# Side-chain replacements in a minibinder against probable prefoldin subunit 6

The target was probable prefoldin subunit 6, from Bilateria.

Target sequence: MAEGLQKRFQTEVDKFRELQKEIDKLLRSRQQLEAQLTENNIVKEELERLEPPIKVFKLIGPALVRQEVAEAVQTVSKRIDFITGEMKRVEGLLHDYESKQEALKETLSKLQQQFQQAQVKAAIKA

Starting minibinder, 73 residues: SMSLEEYVIERVSEIAREIKNPEKLKREIERFLKKIKEKAGEDATFKLLFVDVEEGEFFVVFHAKQEADDVLN

The two are predicted to dock like this:
Amino acid sequence: MAEGLQKRFQTEVDKFRELQKEIDKLLRSRQQLEAQLTENNIVKEELERLEPPIKVFKLIGPALVRQEVAEAVQTVSKRIDFITGEMKRVEGLLHDYESKQEALKETLSKLQQQFQQAQVKAAIKA
Amino acid sequence: SMSLEEYVIERVSEIAREIKNPEKLKREIERFLKKIKEKAGEDATFKLLFVDVEEGEFFVVFHAKQEADDVLN
Repeated sequence: MAEGLQKRFQTEVDKFRELQKEIDKLLRSRQQLEAQLTENNIVKEELERLEPPIKVFKLIGPALVRQEVAEAVQTVSKRIDFITGEMKRVEGLLHDYESKQEALKETLSKLQQQFQQAQVKAAIKA
Repeated sequence: SMSLEEYVIERVSEIAREIKNPEKLKREIERFLKKIKEKAGEDATFKLLFVDVEEGEFFVVFHAKQEADDVLN
């Protein structure tokens, strides 16, 4: 009985550890996306404030290519939309994985309680 | 004589040909533009607007009516 509980406990601990690794990856991804979103929003605001005769150039490889301000704003807006979509995906995954991890915490707590009860019972019998 | 805009375009292109690491490229272009801005004063506008480091996509915003010789010499 105690050996079966120990095996199951270890199995659930392993699942918890793997899930934590995935959550950590998602947290890092979210932090990167948040930084990118902040930077791109600043760029969009800067571009929107530009007035003639200020010119915009995009660096493509080693070449600076002249761009209209409206075209540059559209380019950044499309990136912001992409980053926002990726953030929604990451937040959804985080919500799901954190819910699974909470359920695992409850399972581990119950198994730990069963271990303690089994050990008390064994000590009384000795 | 070369306009300051043409000079900046040429110099940024040179930096981008020499430096492939996106983070180092960003720093070198920023350093160059800051140096030019300090010399050109309020009559010129230079900014590096950062879109995507991993892909190496930057906007450079600038305007200057000055000649390169008037600023650099």

All structures and binding effects described here were computed, and none was measured.

## L49F

For mutant L49F, predicted affinity was level with that of the template, meaning the best design so far, here the starting sequence. In the binder's first strand, L49 lay against V43, E46 and L47 of a target helix. Phenylalanine reached the same three residues, while binder F62 lost contact with target F57. The larger side chain apparently fitted without adding anything useful, and leucine stayed.

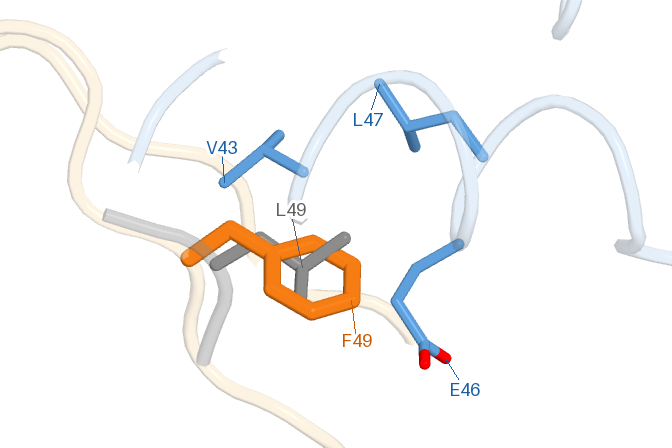
L49F is shown with the old side chain in gray, the new one in orange, and target V43, E46 and L47 in blue. These views use one predicted model apiece and draw its polar contacts as dashes; the discussion ignores those that don't recur across predictions.

## H63M

Once H63M was introduced, the predicted interaction persisted essentially unaltered. H63, in the binder's second strand, rested on target loop residues P53 and I54, and methionine did likewise. This contact seemed not to require a ring. The template kept histidine.

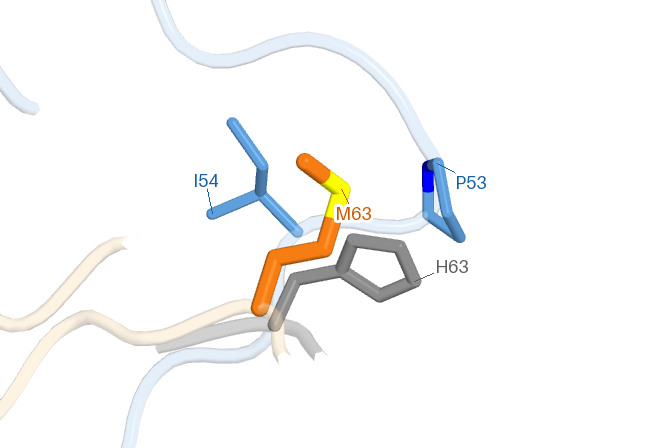
H63M is shown beside target P53 and I54.

## E5W

The E5W variant was predicted to lose affinity. In the binder's first helix, E5 lay against target K55 and formed a salt bridge with it. Tryptophan touched both K55 and target F57 but could not pair with the lysine's charge. Elsewhere, binder V51 gained a backbone hydrogen bond to target R79, and binder S13 lost its bond to target P62. The new contacts probably failed to repay the lost polar ones, and E5 was retained.

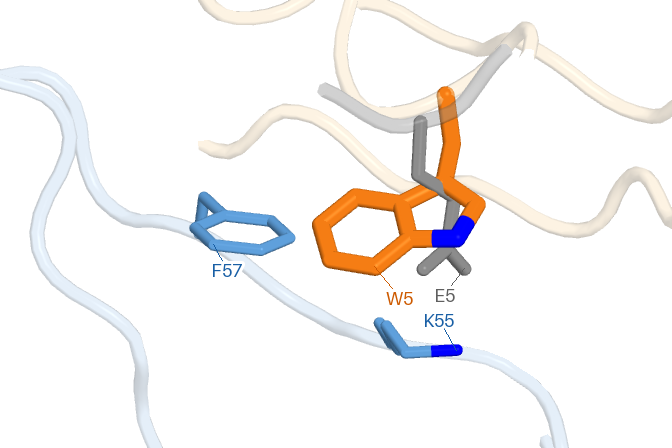
E5W is shown with target K55 and F57.

## K24E

The complex bearing K24E was predicted to be about as tight as the template's. Position 24, in the binder's second helix, made no lasting contact with the target as either lysine or glutamate, which probably explained why reversing its charge mattered so little. The replacement was not kept.

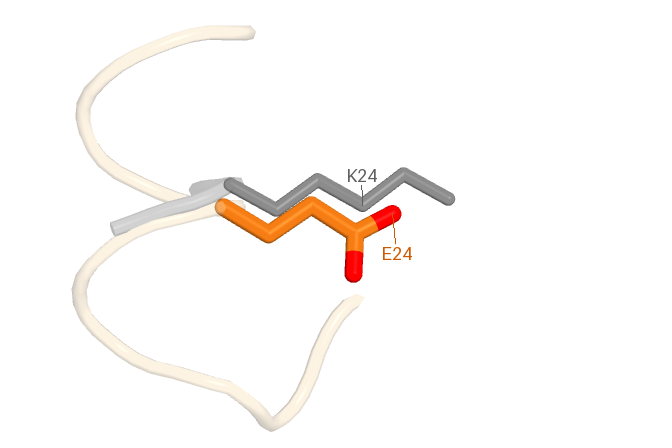
K24E is shown with no target residue near enough to be drawn.

## E5A

For mutant E5A, predicted affinity went down. Alanine gave up both the packing and the salt bridge with target K55, although binder V51 again gained a backbone hydrogen bond to target R79. Since a large and a small uncharged residue had both fared worse, the charge pair was the likely value of E5, which remained in place.

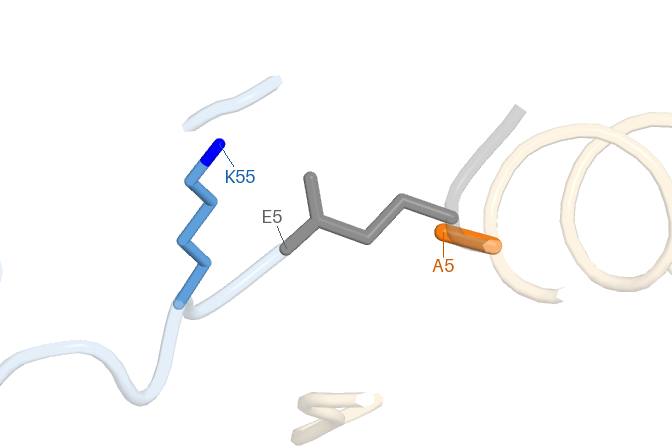
E5A is shown beside target K55.

## S13E

Once S13E was introduced, the modelled interaction strengthened. S13, in the binder's first helix, had made a hydrogen bond to the backbone of target P62. The longer glutamate lay along target P62, A63 and L64 and bonded to the backbone of L64 instead. Its advantage plausibly came from combining a carbon chain that could pack with a tip that could accept a hydrogen bond. This mutant became the template.

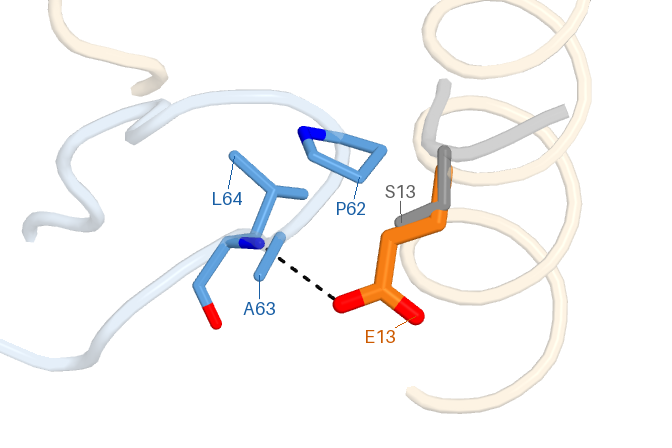
S13E is shown with target P62, A63 and L64.

## E13L

The E13L variant lost predicted affinity relative to the new template. Leucine still touched target A63 and L64, but it lost contact with P62 and had no polar group to bond with the L64 backbone. Neighbouring contacts also disappeared: binder V12 with target L64, and binder A16 and R17 with target P62. Hydrophobic contact alone thus seemed unable to seat the helix as well, and E13 stayed.

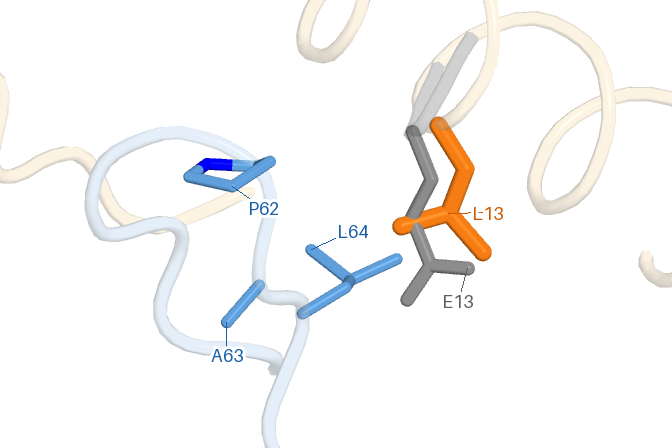
E13L is shown with target P62, A63 and L64.

## E57D

The complex bearing E57D was computed to be much like the template's in stability. In the binder's second strand, E57 both leaned on target K58 and formed a salt bridge with it. The shorter aspartate preserved only the salt bridge, suggesting that the packing contributed little. The template was left unchanged.

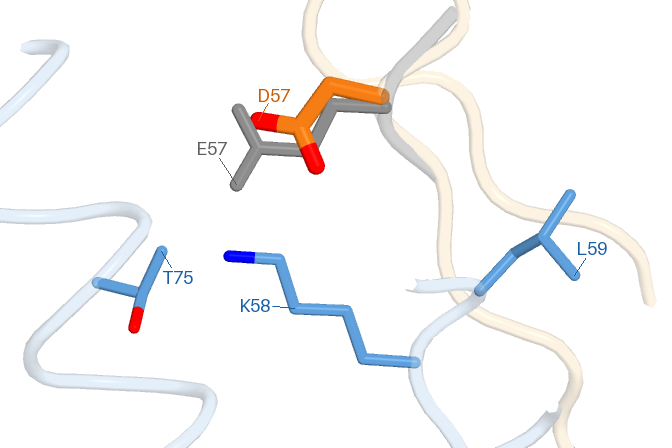
E57D is shown among target K58, L59 and T75.

## R17K

For mutant R17K, predicted affinity was flat. Arginine in the binder's first helix touched target P62, as did lysine. Either long, positively charged side chain appeared adequate against the proline ring, and arginine was retained.

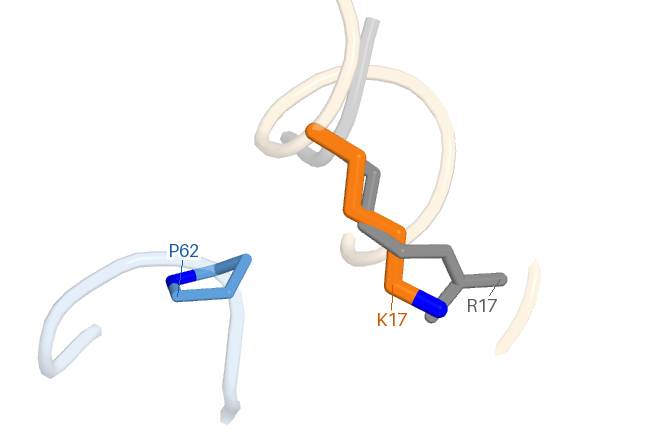
R17K is shown next to target P62.

## H63Y

With H63Y in place, the interaction was expected to hold at about the same strength. Tyrosine met target P53 and I54 just as histidine had. The larger ring found no additional partner, which may explain the lack of benefit, and it was not adopted.

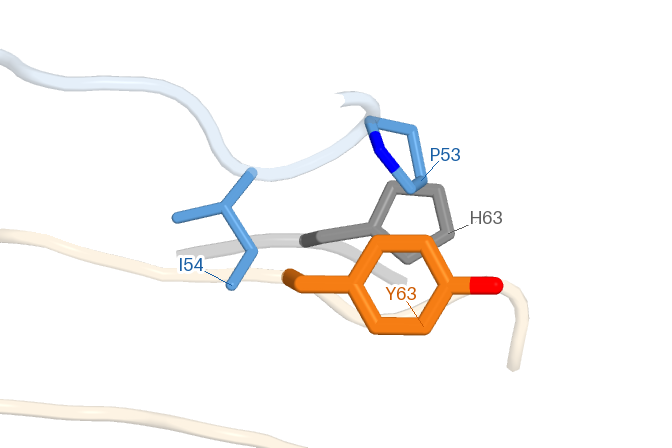
H63Y is shown beside target P53 and I54.

## D52E

The D52E variant kept its predicted affinity. D52, in the binder's first strand, sat against the target's helical residue R79 and formed a salt bridge with it. Glutamate maintained both contacts, perhaps because the flexible arginine could accommodate an extra methylene group. Aspartate remained in the template.

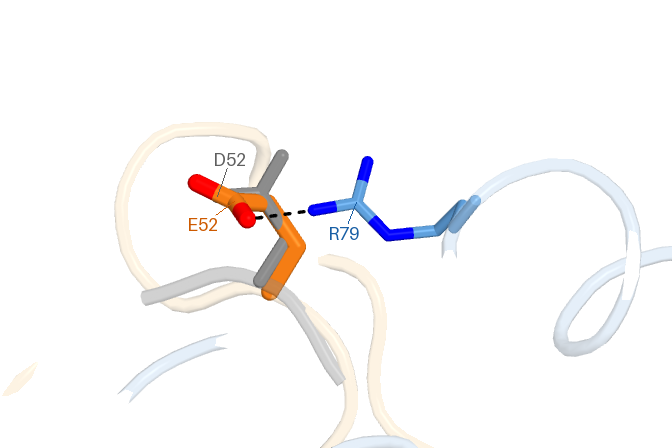
D52E is shown with target R79.

## L49Y

The complex bearing L49Y was predicted to be neither clearly tighter nor looser than the template's. Tyrosine preserved the contacts of leucine with target V43, E46 and L47 and added a hydrogen bond to E46. Such a bond can yield little when both partners must give up water to form it, as may have happened here. Leucine was again kept.

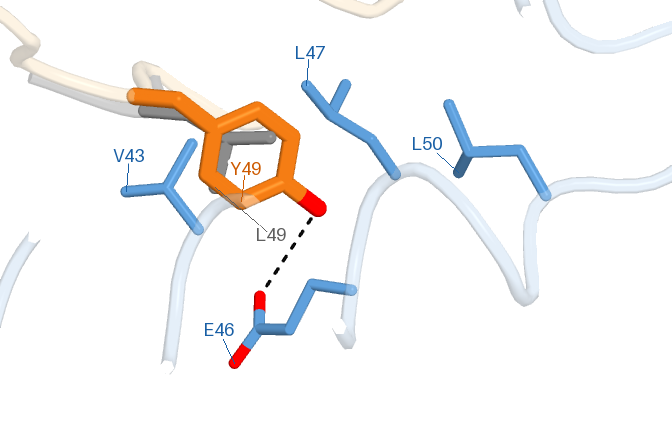
L49Y is shown among target V43, E46, L47 and L50.

## A16I

For mutant A16I, predicted affinity fell. A16, in the binder's first helix, fitted against target L59 and P62. Isoleucine touched the same pair, but binder I9 lost contact with target L64, and binder R17 with target P62. The bulky, beta-branched side chain may have propped the helix away from the target. Alanine stayed.

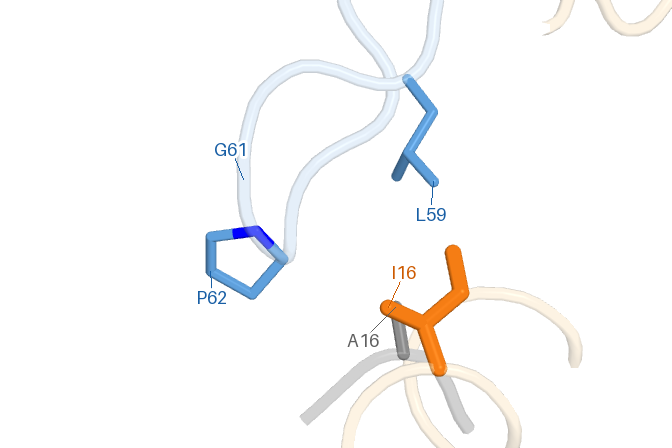
A16I is shown with target L59, G61 and P62.

## T45Y

Once T45Y was introduced, the computed binding strength hardly changed. T45, in the binder's first strand, had no persistent target partner, whereas tyrosine reached target I54. At the same time, binder E57 lost its packing and salt bridge with target K58. The changes may have cancelled, or each may have been minor. Threonine was retained.

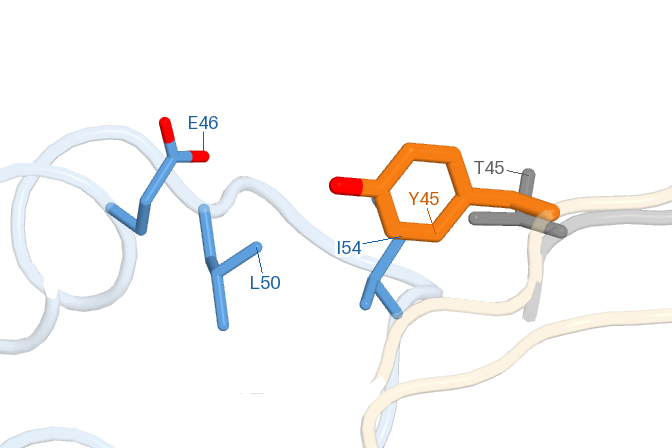
T45Y is shown near target E46, L50 and I54.

## F62I

The F62I variant was predicted to gain affinity. In the binder's second strand, F62 formed a backbone-to-backbone hydrogen bond with target K55 and rested its side chain on target F57. Isoleucine did both as well, so the contacts did not explain the gain. One possibility was that isoleucine, which favors strand conformations, steadied the pairing with the target strand. F62I joined S13E in the template.

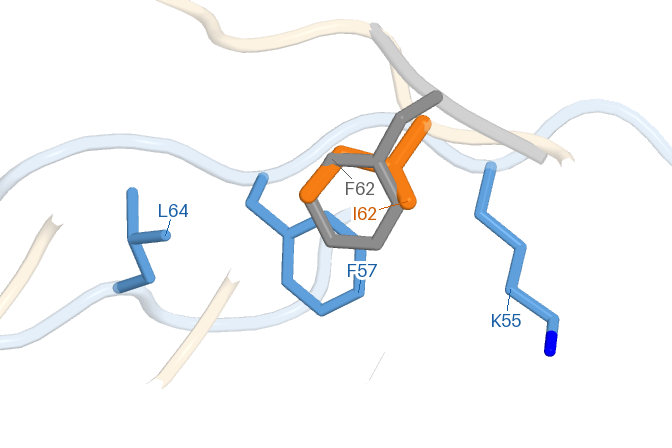
F62I is shown with target K55, F57 and L64.

## E13Q

The complex bearing E13Q was predicted to be about as tight as that of the updated template. Glutamine kept the contacts with target A63 and L64, including the hydrogen bond to the L64 backbone, and also touched target P62. Taken with serine and leucine, this result suggested that position 13 needed reach and a hydrogen-bonding tip more than a negative charge. Glutamate stayed.

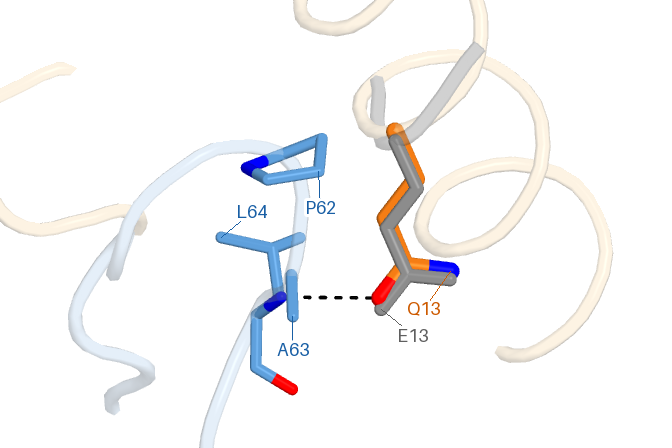
E13Q is shown with target P62, A63 and L64.

## F50P

For mutant F50P, predicted affinity went up. F50, in the binder's first strand, only grazed E39 and V43 of the target helix, whereas proline settled against E39. Binder E57 meanwhile lost its packing and salt bridge with target K58, which suggested that this pair was dispensable. Proline often disrupts strands, but here its rigid ring may have held the backbone in a shape suited to the target. The replacement was carried forward.

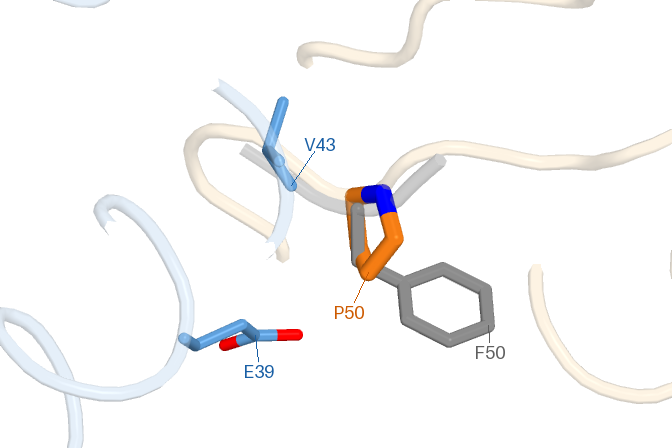
F50P is shown beside target E39 and V43.

## H63N

After H63N was introduced, the modelled interaction remained about as strong as before. The smaller asparagine kept contact with target I54 but not P53, while binder E5 regained packing against target K55. As with methionine and tyrosine, the identity of residue 63 seemed to matter little, and histidine was kept.

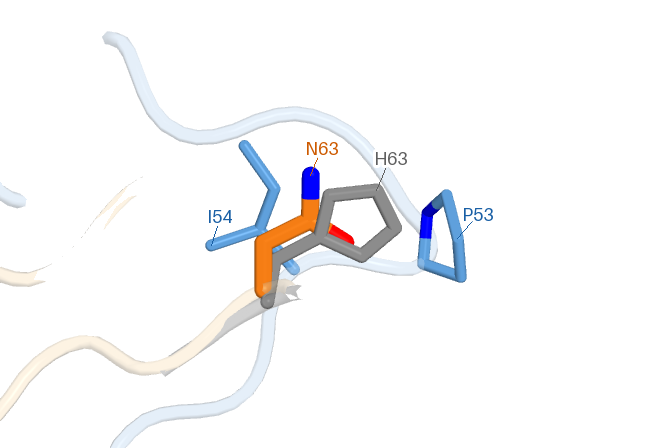
H63N is shown with target P53 and I54.

## S13E, F62I and F50P together

The best design overall carried S13E, F62I and F50P. Its predicted binding was far better than that of the starting design, and its interface was modelled with confidence.

Final sequence: SMSLEEYVIERVEEIAREIKNPEKLKREIERFLKKIKEKAGEDATFKLLPVDVEEGEFFVVIHAKQEADDVLN

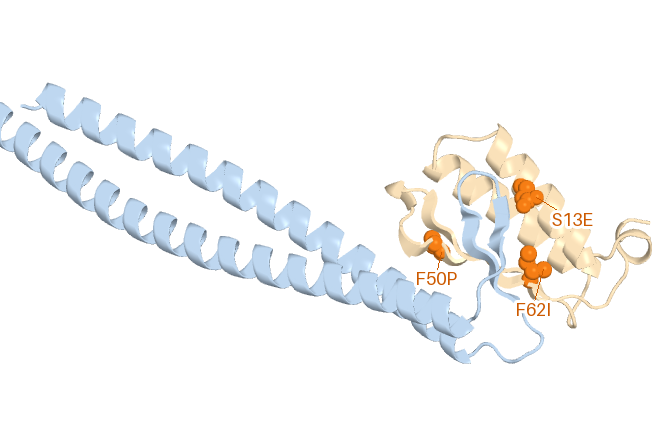
The whole final complex is shown with the target in pale blue, the binder in pale orange, and the side chains that differ from the start as orange spheres.

In the model, the interface centred on paired strands, with the backbones of binder F58, V60 and I62 bonded to those of target L59, F57 and K55. Binder F59 lay among target V56, K58, A72, T75 and V76, and binder V61 met target L50. Of these binder positions only 62 was varied, and there the predictions favored isoleucine over phenylalanine.

Along the binder's first helix, where I9 and V12 covered target L64, the predictions favored an acidic residue at 5 to pair with target K55, glutamate or glutamine at 13 to reach the L64 backbone, and a small residue at 16 against target L59 and P62. In the first strand they favored proline at 50, beside target E39, and accepted leucine or an aromatic residue at 49 and either acid at 52, opposite target R79. Binder positions 17, 24, 45, 57 and 63 tolerated the replacements tried without benefiting from them. What the predictions argued against was removing the charge at 5, placing a purely hydrophobic side chain at 13, or adding bulk at 16.